The starting design was an antibody Fv against a RusA family crossover junction endodeoxyribonuclease from Peptostreptococcaceae.

Target: MRKVKFKIATPVVAKQRPRLGKNGHIYTPTETKVFEQICKLSYKDYYFDKEYIAVKIKFLFEVPKSYSNKKREEALKGNIRPTKADIDNYIKSVLDGLNGVAWSDDRYITAIMAEKVFAEKSEVIVEIENIA

Starting design: VH: DVQLQESGPSLVKPSQTLSLTCSVTGDSIDYDPWSWIRKFPGNRLEYMGYVGYSGRTYYNPSLKSRISITRDTSKNQYYLDLNSVTTEDTATYYCANDLSGYWGQGTLVTVSA VL: DIVLTQSPATLSVTPGNSVSLSCRASQSIDYALHWYQQKSHESPRLLIKYATIRESGIPSRFSGSGSGTDFTLSINSVETEDFGMYFCQQILNPHYTFGGGTKLEIK

A model of the two together, with the target as the first chain:
Amino acid sequence: MRKVKFKIATPVVAKQRPRLGKNGHIYTPTETKVFEQICKLSYKDYYFDKEYIAVKIKFLFEVPKSYSNKKREEALKGNIRPTKADIDNYIKSVLDGLNGVAWSDDRYITAIMAEKVFAEKSEVIVEIENIA
Amino acid sequence: DVQLQESGPSLVKPSQTLSLTCSVTGDSIDYDPWSWIRKFPGNRLEYMGYVGYSGRTYYNPSLKSRISITRDTSKNQYYLDLNSVTTEDTATYYCANDLSGYWGQGTLVTVSA
Amino acid sequence: DIVLTQSPATLSVTPGNSVSLSCRASQSIDYALHWYQQKSHESPRLLIKYATIRESGIPSRFSGSGSGTDFTLSINSVETEDFGMYFCQQILNPHYTFGGGTKLEIK
């Protein structure tokens, strides 16, 4: 049994589609490319090569400064949750950034658990465990 | 509120082993790499090495077999041992999680006869 | 080894003016660059992570740009509290090397 846990110390960026620029050119948002590279740079441990794995992802979002003190406290307790983008788009960004870096291929991921919650700062926590 | 604090001797004699402790509060050291970095007189920074989640280590080749970085996750501490020091090892030593931007206050270690 | 070259070594500026500090890598490091400020007798303070992302709590007058081999830290309307040393660090490959620094001083 091998288990690793690490942080991606930046706000998560959802996977986005290519966009049309002012000059009629099609481009991919730079934020998505940078986030995937940050995922790659954040992993400095064991490479799960053709091993069955379970992946847990916790998406932490800083509580908006516009929240009242009461609303902030409820958010930090988990009674208010982030709803701005679909969690599957966040999962996709992290998996794309770690594919070939933390594990050999996404096909070996046989279990995923993910949540999005408010926190004091925006970051992503990832756990990977092989299934014996 | 992650805080890192270095501790250990401020004076070490040549040929001895320099041993430092980093105490971490506000986060667990059982994930991410945790690093030792030193600053020489004249403001040159040198990355010394890290210990990772699994206990894996990386050491700067310039320090070769002189360096050892270990950890005790039950105390939330990690350690630097630098063997066979010379006056060239006089520096301010920092513990850091530099990928996340957390640094200790630094401790000056003087190597002198 | 990835060598980082910072220029200029010293930069004199009158408060209120804007400056740019350069860091050049000996090979491409994509966005794998951190910028630090260090004042006398203090630990380094992370300003910009991954070349372009301002750390939480850092004033908006600080910004980072560039990728690959050429990186710039920009400070708009320098304030008196901004004087000190500035370092870049590559975080692509161990052992995460540092630049030689730029001293920002009052003119």

Residues were numbered sequentially along each chain. The heavy chain lay along the target's lysine-rich strand from Lys3 to Lys7 and reached Lys44, Asp45 and Lys121. The light chain covered a helical face bearing Val34, Gln37, Ile38 and Leu41. All structures were computed, and each outcome was inferred from a modelled interface rather than measured.

## Trial 1

Light-chain p.Tyr50Leu was predicted to bind far worse. In CDR-L2, the tyrosine had rested against target Ile38 and Leu41; with leucine, no reliable binding arrangement emerged. A broad aromatic ring probably covered this hydrophobic patch better than a branched side chain could.

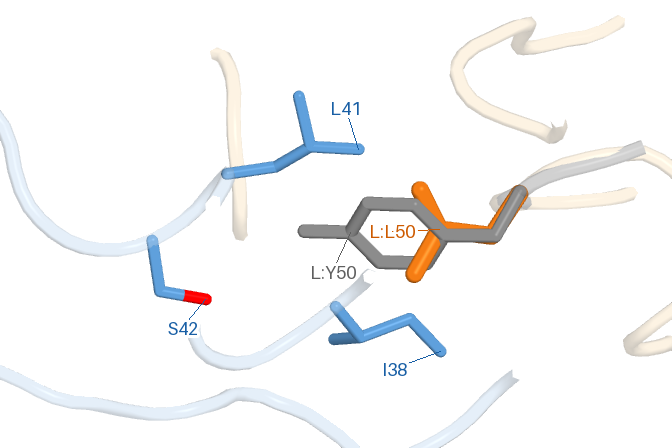
Light-chain p.Tyr50Leu laid onto the earlier pose beside target Ile38, Leu41 and Ser42, with the old side chain gray, the new orange and the target blue. Each close-up shows one of several predicted models, with close polar atoms joined by dashes; some don't hold up in repeat predictions, and the text doesn't count them.

## Trial 2

Heavy-chain p.Tyr50His together with light-chain p.Tyr50Leu came out far behind the starting design in the prediction. The heavy-chain tyrosine had only grazed target Lys44, and the variant's placement was uncertain. Since the light-chain mutation alone was so damaging, little could be learned about the histidine.

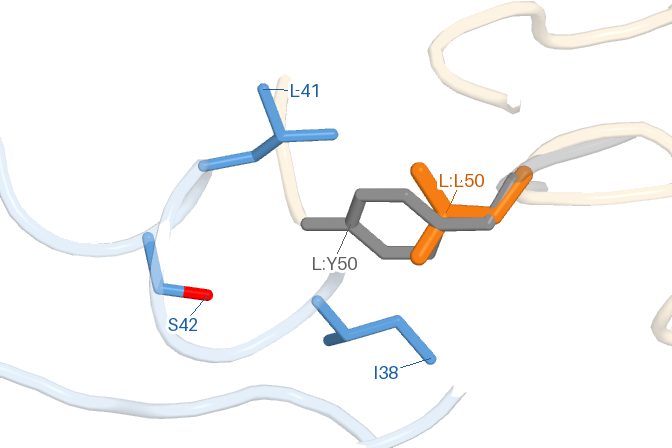
Light-chain p.Tyr50Leu near target Ile38, Leu41 and Ser42.

## Trial 3

Heavy-chain p.Gly52Thr was computed to be favorable and became the current lead. The CDR-H2 glycine had made no consistent contact, whereas threonine met target Lys44 and Asp45 and hydrogen-bonded to the latter. Filling that space with a small hydroxyl-bearing side chain apparently outweighed a shift in heavy-chain Asp32, which lost its bond to the target's Lys7 backbone and neared the like-charged Asp45.

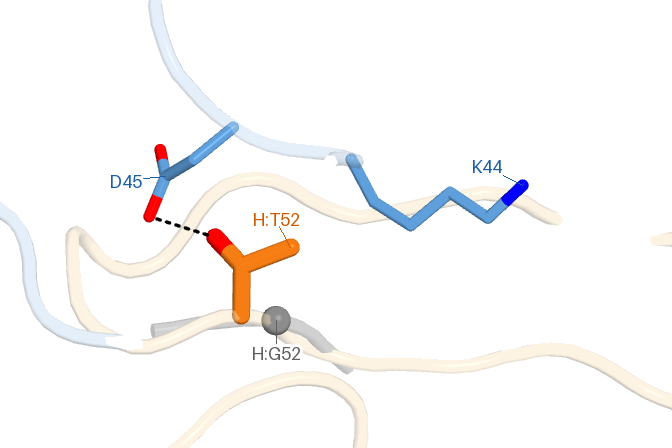
Heavy-chain p.Gly52Thr near target Lys44 and Asp45.

## Trial 4

Heavy-chain p.Tyr31Leu and p.Ser54Lys, with light-chain p.Tyr31Trp and p.Tyr96Phe, were predicted to bind much worse. The complex could not be modelled with confidence. The mutations removed hydroxyls from heavy-chain Ser54 and light-chain Tyr96, which had hydrogen-bonded to target Asp45 and Lys44 respectively, and replaced the rings touching the strand and Val34. No single cause could be separated.

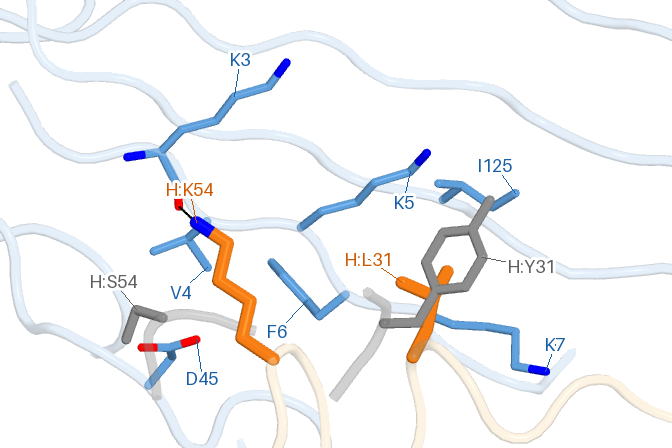
Heavy-chain p.Tyr31Leu and p.Ser54Lys near target Lys3 to Lys7 and Asp45.

## Trial 5

Heavy-chain p.Asp30Thr, p.Tyr31Thr and p.Tyr53Phe, plus light-chain p.Tyr50Ser, were computed to be unfavorable. On the heavy chain, position 30 stayed peripheral, Thr31 only brushed the strand, and Phe53 lost target Lys5 while gaining a backbone hydrogen bond to Asp45. Light-chain Ser50 kept Ile38 but lost Leu41, a plausible cost given the first trial.

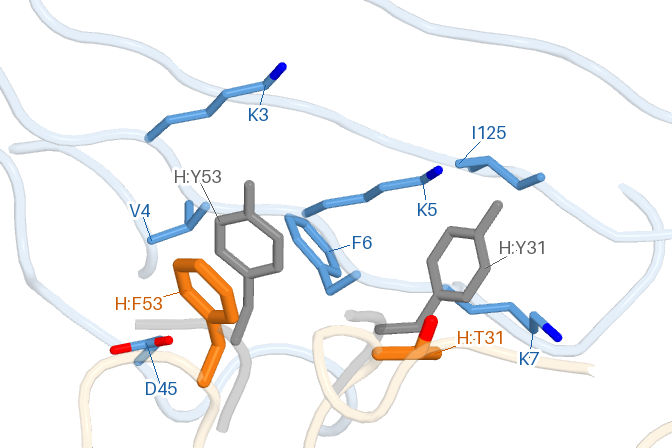
Heavy-chain p.Tyr53Phe and p.Tyr31Thr near target Lys3 to Lys7 and Asp45.

## Trial 6

With heavy-chain p.Ser54Glu, p.Arg56Asp and p.Ser100Gln and light-chain p.Ala32Gln, the design fell far behind in the prediction. Heavy-chain Ser54 and Arg56 had both engaged target Asp45, while the other two positions had made only faint contacts. Two new carboxylates near Asp45 could have repelled it, though no dependable pose was available to confirm this.

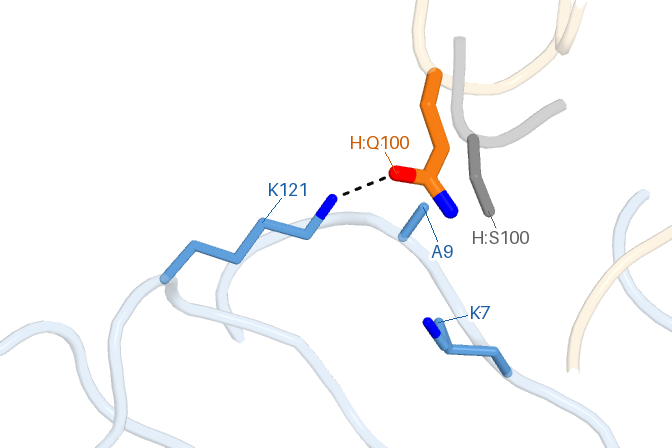
Heavy-chain p.Ser100Gln near target Lys7, Ala9 and Lys121.

## Trial 7

Heavy-chain p.Tyr53Ser and p.Leu99Val came out ahead in the prediction, and both were carried forward. Tyr53 had lain across target Lys3 to Lys5; serine instead hydrogen-bonded to both the Lys5 backbone and Asp45. Heavy-chain Asp32 regained its bond to the Lys7 backbone and moved away from Asp45, although light-chain Tyr96 lost its bond to Lys44. Val99 touched the target as lightly as leucine had. The new polar network offered a likely explanation, but neither mutation was tested alone.

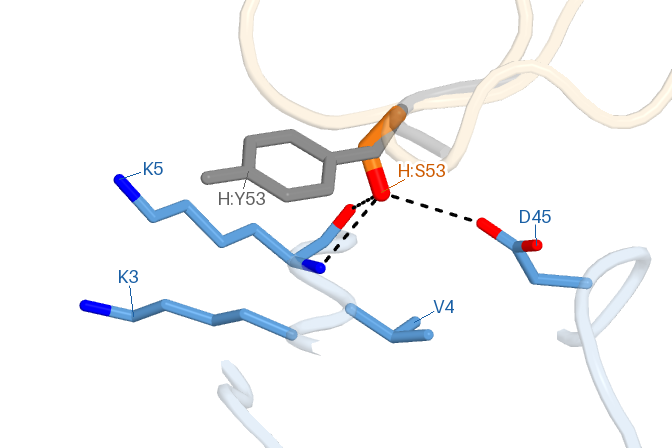
Heavy-chain p.Tyr53Ser near target Lys3, Val4, Lys5 and Asp45.

## Trial 8

Heavy-chain p.Arg56Trp with light-chain p.Ala32Tyr was computed to be strongly unfavorable. Arginine had bonded to the target's Lys44 backbone and leaned against Asp45, both of which tryptophan merely skimmed. Light-chain Tyr32 reached Leu41, as alanine already had. Heavy-chain Thr52 and light-chain Tyr96 also lost their packing against Lys44, suggesting that added bulk at one or both sites disturbed the fit.

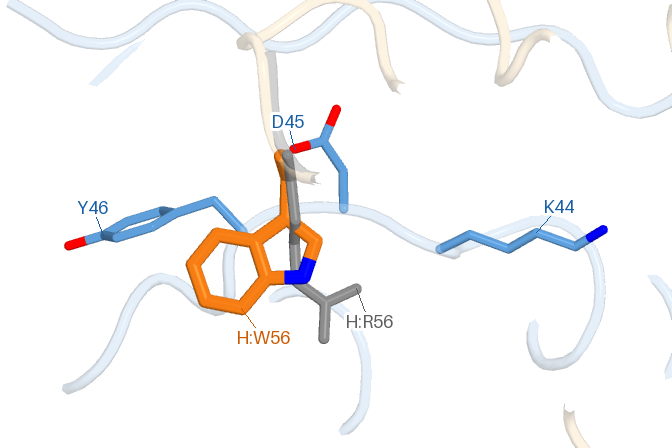
Heavy-chain p.Arg56Trp near target Lys44, Asp45 and Tyr46.

## Trial 9

Heavy-chain p.Tyr31Thr and p.Ser100Glu, with light-chain p.Tyr31Ile and p.Ile91Val, were predicted to bind better, and all four entered the current lead. In CDR-H3, Glu100 replaced weak contacts with salt bridges to target Lys7 and Lys121, despite the nearby Glu123. Heavy-chain Thr31 fitted against Lys5, Phe6 and Lys7, where tyrosine had by then held only Lys5. On the light chain, Ile31 traded Val34 for Gln37, and Val91 remained marginal. Charge pairing plausibly helped, but the gain belonged to the set.

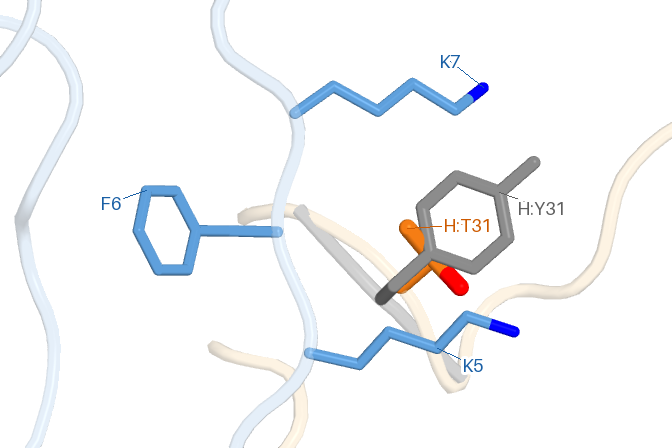
Heavy-chain p.Tyr31Thr near target Lys5, Phe6 and Lys7.

## Trial 10

Heavy-chain p.Glu100Arg and p.Tyr102Asp, combined with light-chain p.Asp30Leu and p.Ile31Leu, came out behind in the prediction. Heavy-chain Arg100 paired with target Glu123 but faced Lys7 and Lys121 with like charge, and Asp102 lost tyrosine's hydrogen bond to Lys121. Light-chain Leu30 gave up the bond to Gln37, while Leu31 added Val34. The weakened hold on the lysines seemed the likeliest cost.

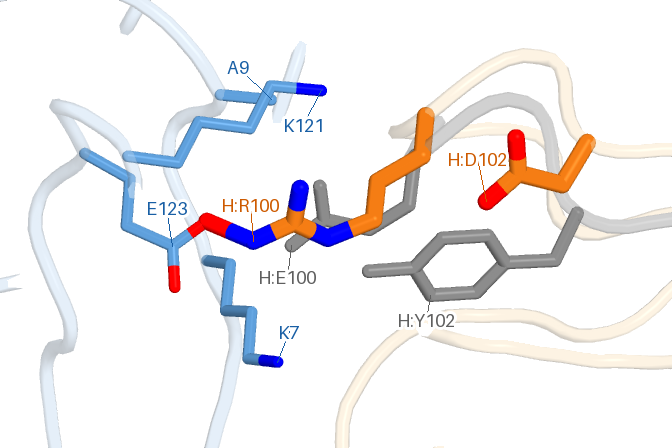
Heavy-chain p.Glu100Arg and p.Tyr102Asp near target Lys7, Ala9, Lys121 and Glu123.

## Trial 11

Light-chain p.Asp30Tyr left predicted binding essentially unchanged and was not kept. In CDR-L1, a hydrogen bond to target Gln37 gave way to ring packing against the same residue, apparently an even exchange.

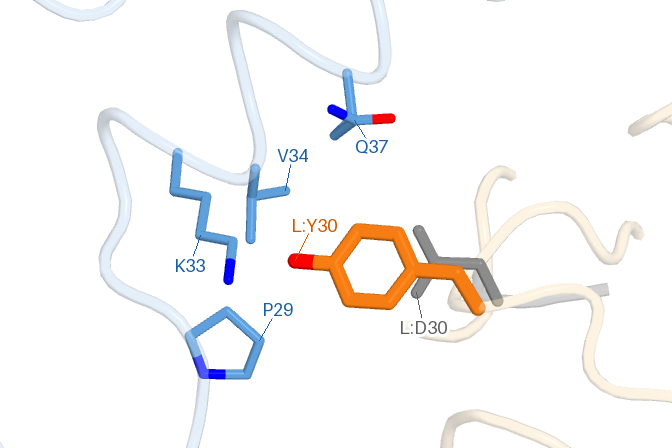
Light-chain p.Asp30Tyr near target Pro29, Lys33, Val34 and Gln37.

## Trial 12

Heavy-chain p.Tyr102Arg with light-chain p.Ala32Leu, p.Lys49Arg and p.Tyr50His was predicted to bind far worse. Heavy-chain Arg102 lost the bond to target Lys121. On the light chain, Leu32 still met Leu41, and Arg49 preserved the bond to the Ala9 backbone but brought positive charge near Lys121. His50 retained only Ile38 from tyrosine's patch of Thr10, Ile38 and Leu41. Any of these changes could have contributed.

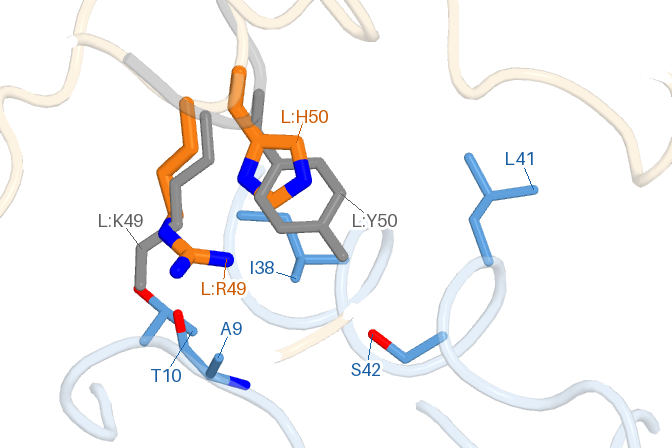
Light-chain p.Tyr50His and p.Lys49Arg near target Ala9, Thr10, Ile38, Leu41 and Ser42.

## Trial 13

Light-chain p.Asp30Tyr and p.Leu92Ala were computed to be neutral, so the current lead stood. Tyr30 again lay against target Gln37. Position 92 in CDR-L3 only grazed Leu41 with either side chain, suggesting that it contributed little.

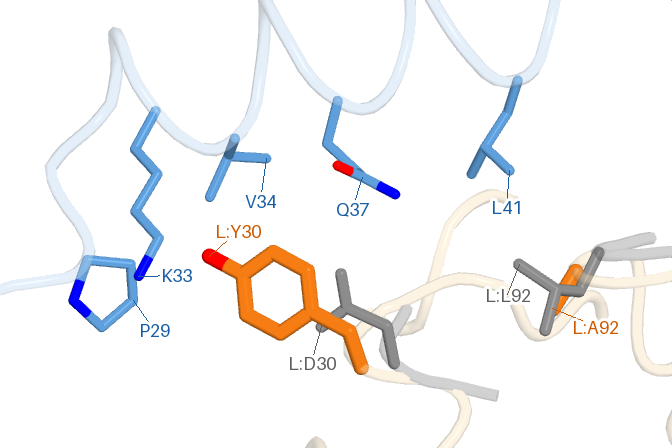
Light-chain p.Asp30Tyr and p.Leu92Ala near target Val34, Gln37 and Leu41.

## Trial 14

Heavy-chain p.Arg56Ser with light-chain p.Asp30Tyr came out level in the prediction and was not adopted. Serine exchanged arginine's contacts with target Lys44, Asp45 and Tyr46 for a hydrogen bond to Asp45, while light-chain Tyr30 scarcely reached Gln37. Arginine thus appeared replaceable by a small hydrogen-bond donor.

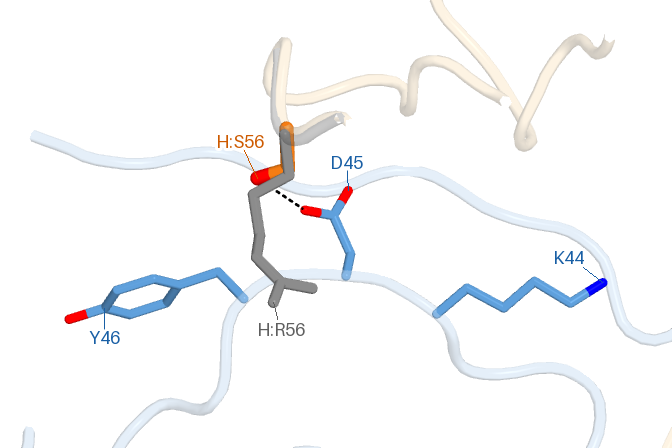
Heavy-chain p.Arg56Ser near target Lys44, Asp45 and Tyr46.

## Final design and the target's preferences

The best design was that of trial 9, predicted to bind far better than the start through a confidently modelled interface. It carried heavy-chain p.Tyr31Thr, p.Gly52Thr, p.Tyr53Ser, p.Leu99Val and p.Ser100Glu, and light-chain p.Tyr31Ile and p.Ile91Val.

Final design: VH: DVQLQESGPSLVKPSQTLSLTCSVTGDSIDTDPWSWIRKFPGNRLEYMGYVTSSGRTYYNPSLKSRISITRDTSKNQYYLDLNSVTTEDTATYYCANDVEGYWGQGTLVTVSA VL: DIVLTQSPATLSVTPGNSVSLSCRASQSIDIALHWYQQKSHESPRLLIKYATIRESGIPSRFSGSGSGTDFTLSINSVETEDFGMYFCQQVLNPHYTFGGGTKLEIK

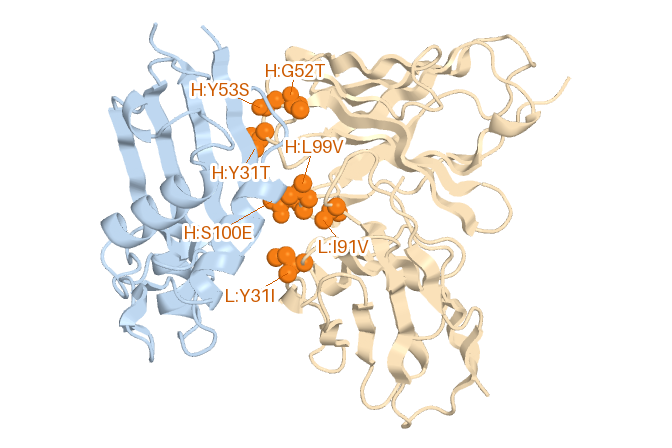
The final complex, with the target pale blue, the binder pale orange and side chains differing from the start as orange spheres.

The predictions favored small hydroxyl-bearing residues around target Asp45, supplied by heavy-chain Thr52, Ser53 and Ser54, with arginine or serine at 56. They also favored acids facing Lys7 and Lys121, namely heavy-chain Asp27, Asp32 and Glu100 and light-chain Glu55, alongside the hydrogen bond from heavy-chain Tyr102. Over target Thr10, Ile38 and Leu41, light-chain Tyr50 outperformed every replacement tried, while light-chain positions 30 and 92 tolerated some change.

The clearest thing to avoid was giving up light-chain Tyr50. On weaker evidence from combined mutations, the predictions also disfavored acids near target Asp45, positive charge near Lys7 and Lys121, tryptophan at heavy-chain 56 and enlargement of light-chain Ala32.